Q: The target is a UPF0033 domain-containing protein from Alphaproteobacteria, possibly just one domain of it: MNTVHVVDARGMRCPWPALRAAKAMRAHNEVLILADDPIAPGELEALASRRGWQYMTVDDSRGPAFMLVSGQIPQ

The starting minibinder is: SAERRRLARRYRRIAENGSSSNARKLGRVLLHLIELVEDLEEAKFFASLTIRRAASFRSAADLSDWLNSVERQFRKEYPDYFQ

Where does it sit?

A: Every structure and binding outcome here is predicted, and none is measured. The target offers a hydrophobic patch, including C14, P15, W16, A18, L19, A22 and L47, bordered by R13, R20, R26, R50 and R51. The binder covers it mainly with helices 3 and 4.

Q: Binder E42, in helix 3, forms a salt bridge with target R51, and S69, in helix 4, grazes target R13. Does E42→Y with S69→D compromise binding?

A: No, it is predicted to roughly match the start, which remains the current lead. Y42 lies against target A22, L47 and R51 and hydrogen-bonds to R51, while D69 pairs with target R13. These gains may offset the lost salt bridge.

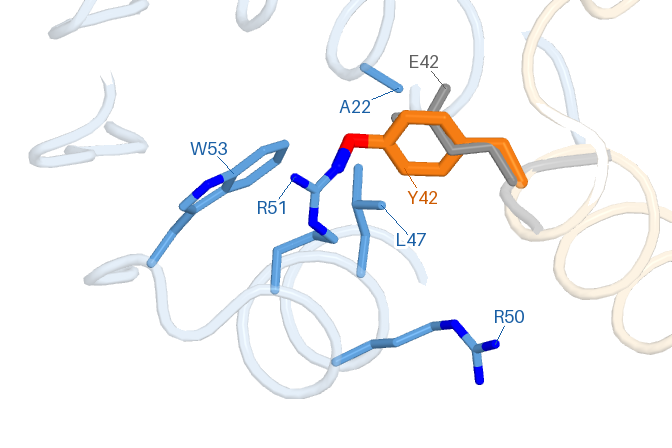
E42→Y, with the old side chain gray, the new one orange, and target A22, L47, R50, R51 and W53 blue. Only one of the repeated predictions is pictured each time, with dashes for its possible hydrogen bonds; a bond that most other predictions lack is treated as absent in the text.

Q: Is E42→Q with V70→T worth synthesizing for tighter binding? E42 pairs with target R51, and V70, in helix 4, touches target P15 and makes a backbone hydrogen bond to W16.

A: No, it is predicted to bind far worse. Q42 touches target R51 without a salt bridge, and T70 only rests against target W16. Losing either the charge pair or valine's contacts could be responsible.

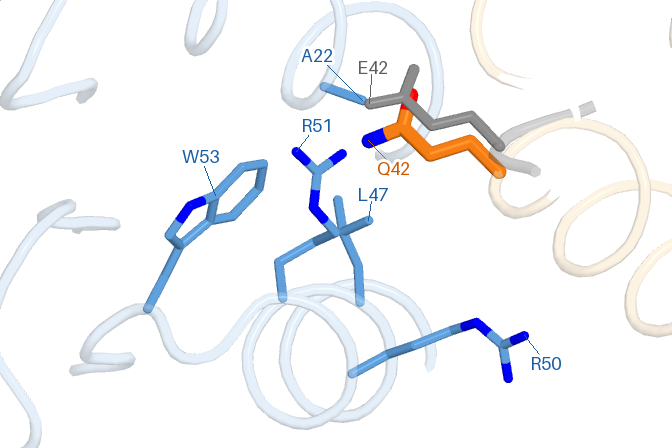
E42→Q beside target A22, L47, R50, R51 and W53.

Q: F46, in helix 3, covers target A18, L19 and A22. What happens when the binder carries F46→H?

A: Predicted binding stays about level, so the current lead stands. H46 keeps target A18 and L19 but loses A22, suggesting that this spot doesn't need the full phenyl ring.

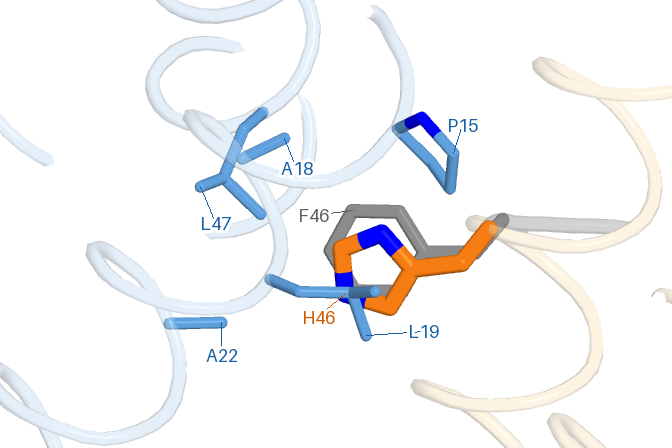
F46→H among target P15, A18, L19, A22 and L47.

Q: Suppose I introduce F45→D and R53→W in helix 3. F45 rests on target A46, L47 and R50, while R53 touches target C14 and I39, near the like-charged R13. What happens?

A: Binding is expected to decrease. D45 forms salt bridges with target R50 and R51, and W53 retains target C14 and I39. The new charge pairs may not repay the lost aromatic packing, though the bulky tryptophan could also contribute.

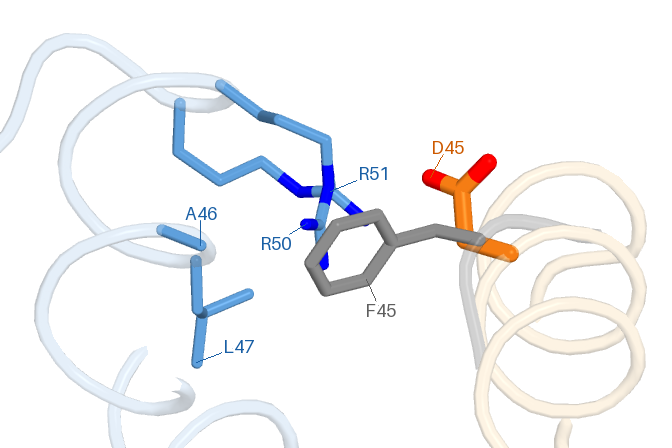
F45→D facing target A46, L47, R50 and R51.

Q: Binder S69 only brushes target R13. Does S69→Y compromise binding?

A: No, it's a predicted improvement, and this mutant becomes the current lead. Y69 hydrogen-bonds to the backbone of target R13 and lies against R13 and W16, although binder V70 loses its hydrogen bond to W16. The ring plausibly spans a gap that serine cannot.

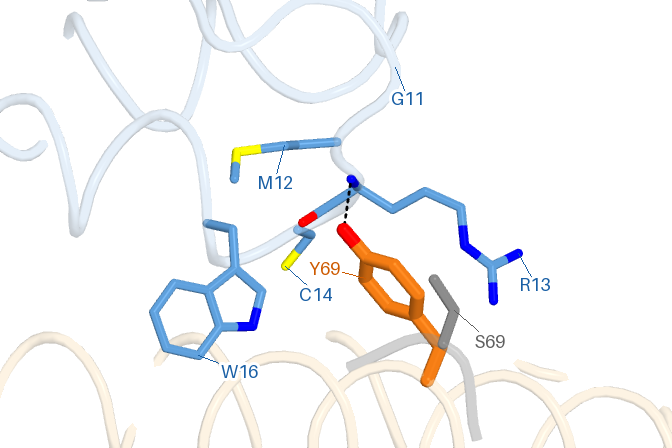
S69→Y beside target G11, M12, R13, C14 and W16.

Q: Binder F46 now touches target A18, L19, A22 and L47, while D65, in helix 4, has no consistent partner. Is F46→L with D65→E worth making?

A: Yes, tighter binding is predicted, and both substitutions join the current lead. L46 keeps target A18 and L19, and E65 still lacks a steady contact. Binder E42 gains target A22, while binder L33 and E38 lose their packing against target L19 and R26, respectively. Leucine may leave E42 more room, but its effect can't be separated from that of E65.

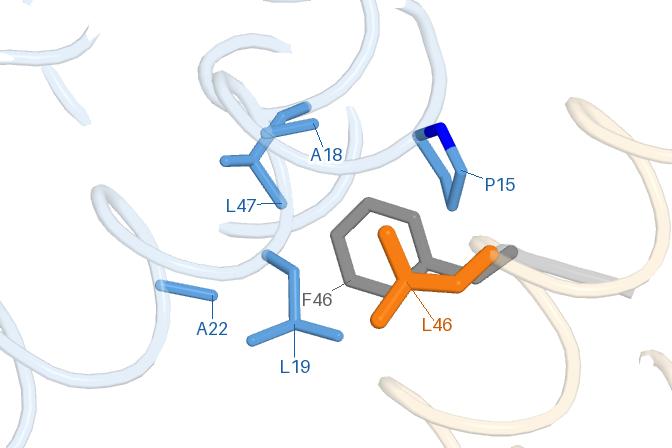
F46→L among target P15, A18, L19, A22 and L47.

Q: Binder L46 sits on target A18 and L19, and Y69 on target R13 and W16. What happens with L46→D and Y69→F?

A: Predicted binding deteriorates sharply, and the binder can't be placed reliably enough to read its contacts. Burying a charge against hydrophobic residues is a likely cost, and phenylalanine also lacks tyrosine's hydrogen-bonding hydroxyl.

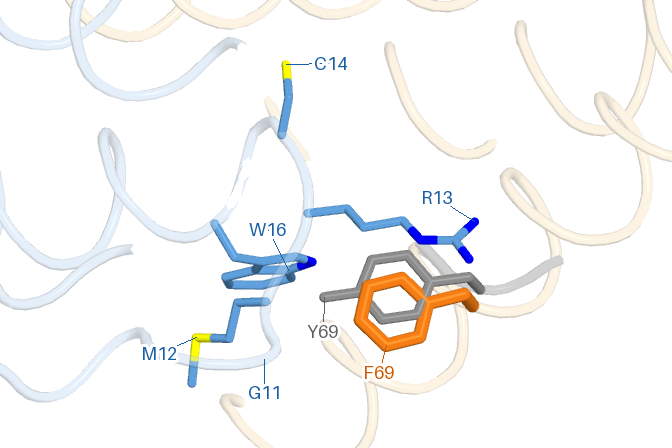
Y69→F with target G11, M12, R13, C14 and W16.

Q: Binder E38, in a loop, pairs with target R26, and E42 pairs with target R26 and R51 while touching A22. If I introduce E38→I and E42→K, what follows?

A: Modelled binding drops steeply. I38 hardly reaches target R26, K42 puts a positive charge beside both arginines, and binder D39 loses its salt bridge to target R51. Attraction has probably turned into repulsion along this edge.

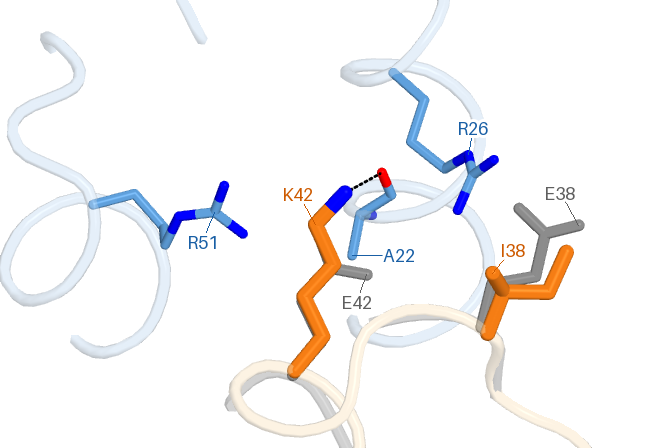
E42→K and E38→I near target A22, R26 and R51.

Q: L49, in helix 3, leans on target E43, and F74, in helix 4, on target W16. Does L49→K with F74→Y compromise binding?

A: Yes, severely, according to the prediction. K49 only skims target E43 and A46, forming no salt bridge, while Y74 stays on target W16. Among other shifts, binder E42 loses target A22 and binder W66 loses target R13. Lost leucine packing or a poorly accommodated hydroxyl could explain it.

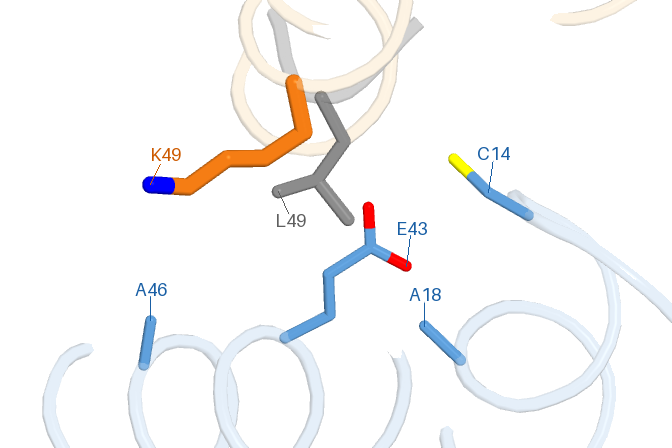
L49→K near target C14, A18, E43 and A46.

Q: Q73, in helix 4, also touches target W16. Is the Q73→L mutant worth synthesizing?

A: Probably not, as predicted binding looks unchanged. L73 still touches target W16, while binder R53 and W66 ease away from target R13. Extra hydrophobicity here seems to add little.

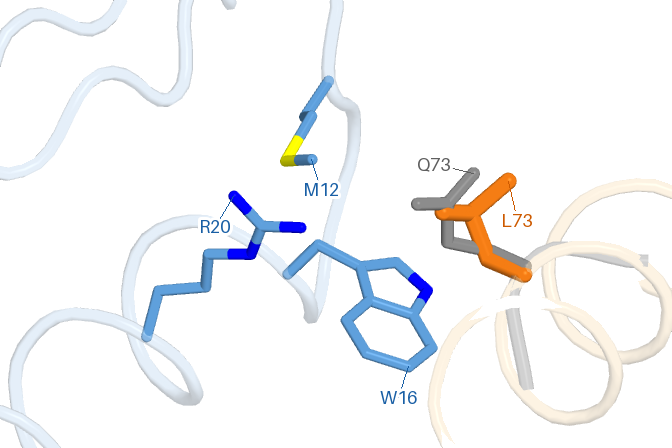
Q73→L beside target M12, W16 and R20.

Q: W66, in helix 4, contacts target R13 and C14 and hydrogen-bonds to the C14 backbone. What happens when the binder carries W66→Y?

A: Binding is expected to stay level, so W66 is retained. Y66 loses target R13 but keeps both interactions with C14, suggesting that either aromatic hydrogen-bond donor can serve.

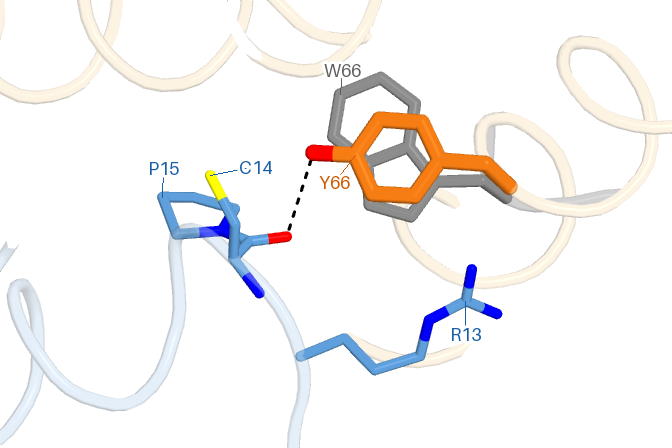
W66→Y against target R13, C14 and P15.

Q: Say I introduce F45→W and L46→V, where F45 covers target A46, L47 and R50, and L46 covers target A18 and L19. How does binding respond?

A: It decreases in the prediction. W45 keeps the same partners, V46 trades target A18 for P15, and binder E42 loses its packing against target R51. Enlarging one side chain while shortening its neighbour may seat helix 3 less well.

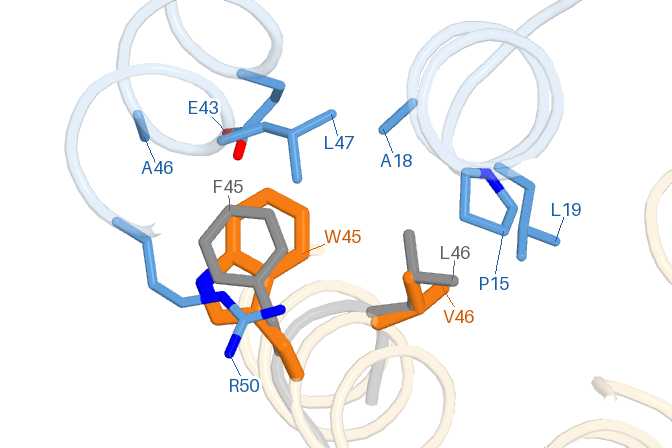
F45→W and L46→V with target P15, A18, L19, E43, A46, L47 and R50.

Q: Binder Y69 touches target R13 and W16 and bonds to the R13 backbone. Does the reversal, Y69→S, compromise binding?

A: No, it is computed to roughly match the current lead, which keeps Y69. S69 just grazes target R13, and binder D39 and E42 each lose an interaction with target R51. The contacts don't explain why tyrosine's earlier advantage fails to show here.

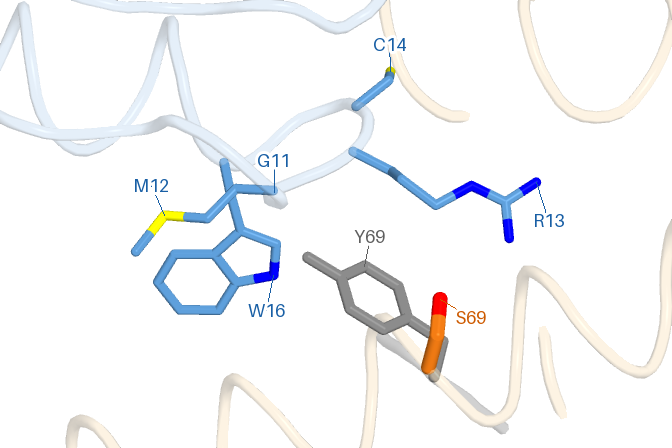
Y69→S beside target G11, M12, R13, C14 and W16.

Q: Is Y69→L, replacing that same ring on target R13 and W16, worth making?

A: Probably not, since modelled binding is about the same. L69 has no lasting target contact, but binder V70 regains its hydrogen bond to target W16 and binder L33 reaches target P15. The current lead apparently depends little on position 69.

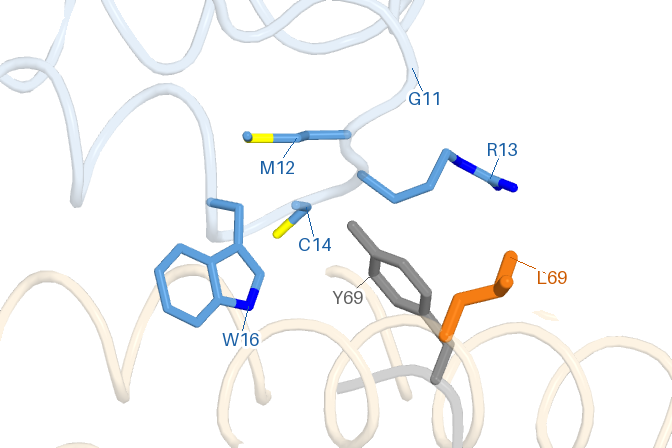
Y69→L beside target G11, M12, R13, C14 and W16.

Q: Binder E42 touches target A22 and pairs with R26 and R51, while T50, in helix 3, scarcely meets target P15. What happens with E42→D and T50→V?

A: Predicted binding improves, making this mutant the current lead. D42 keeps target A22 and the R51 salt bridge, binder D39 now pairs with target R26, and V50 settles onto target P15. Swapping threonine's hydroxyl for a methyl should suit the proline ring, though the rearranged acids may matter as much.

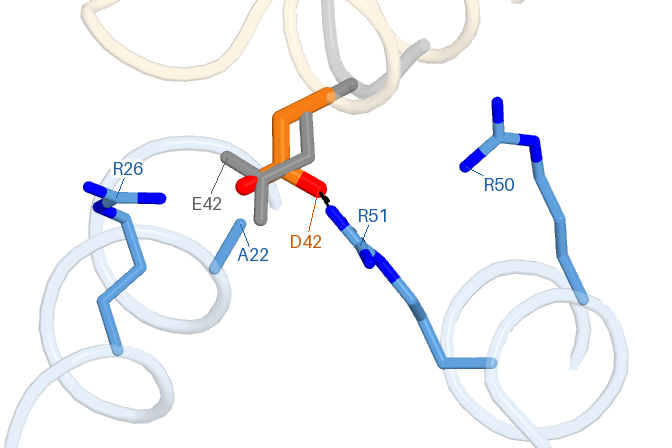
E42→D near target A22, R26, R50 and R51.

Q: Binder D42 meets target A22 and R51, and Q73 now touches target M12 and W16. What if I introduce D42→Q and Q73→I?

A: Binding is predicted to decrease. Q42 touches target R51 without a salt bridge, I73 keeps only target W16, and binder E77 slips off W16. Both mutants with Q42 fare poorly, perhaps because glutamine loses the charge without tyrosine's compensating contacts, but each carries another substitution.

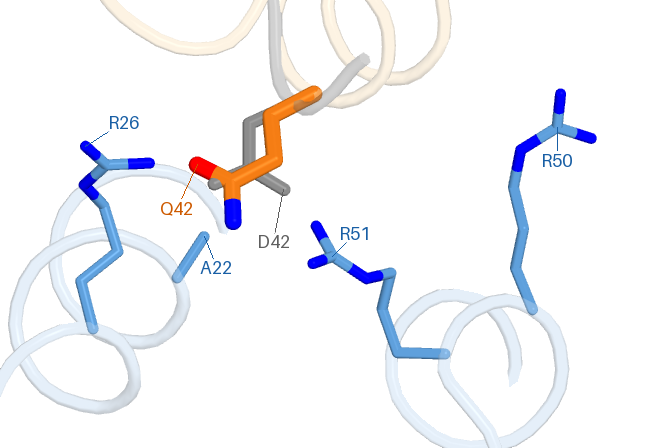
D42→Q near target A22, R26, R50 and R51.

Q: Which design comes out best overall?

A: The one carrying E42→D, F46→L, T50→V, D65→E and S69→Y, which has a confidently modelled interface and is predicted to bind far better than the start: SAERRRLARRYRRIAENGSSSNARKLGRVLLHLIELVEDLEDAKFLASLVIRRAASFRSAADLSEWLNYVERQFRKEYPDYFQ

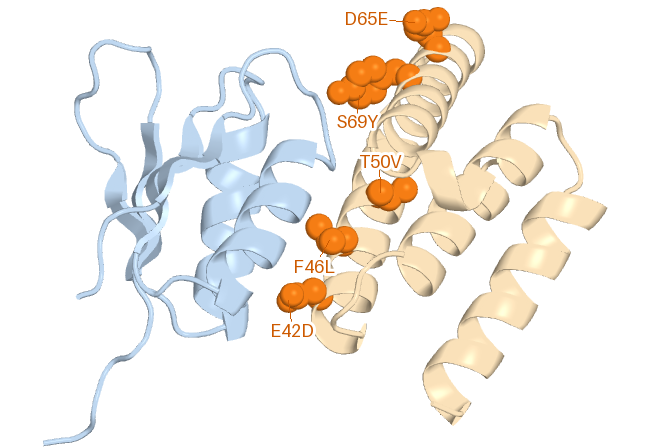
The final complex, with the target pale blue, the binder pale orange and the substituted side chains as orange spheres.

Q: So what does this target want from a binder?

A: The predictions favor a hydrophobic face on helix 3, with F45 on target A46, L47 and R50, L46 on target A18 and L19, L49 against target E43, and V50 on target P15. Beside it, they favor acids at binder positions 38, 39, 41 and 42, facing target R26, R50 and R51.

On helix 4, they favor an aromatic donor at position 66 for the target's C14 backbone. Binder Y69, Q73, F74 and E77, with the nearby Y78, surround target W16, and E77 pairs with target R20. Position 69 tolerates serine or leucine in a later design, and 73 accepts leucine.

They disfavor charges at binder positions 45, 46 and 49, lysine or glutamine at 42, and W45 combined with V46. Each of those warnings comes from paired substitutions, so the blame on any single residue remains an inference.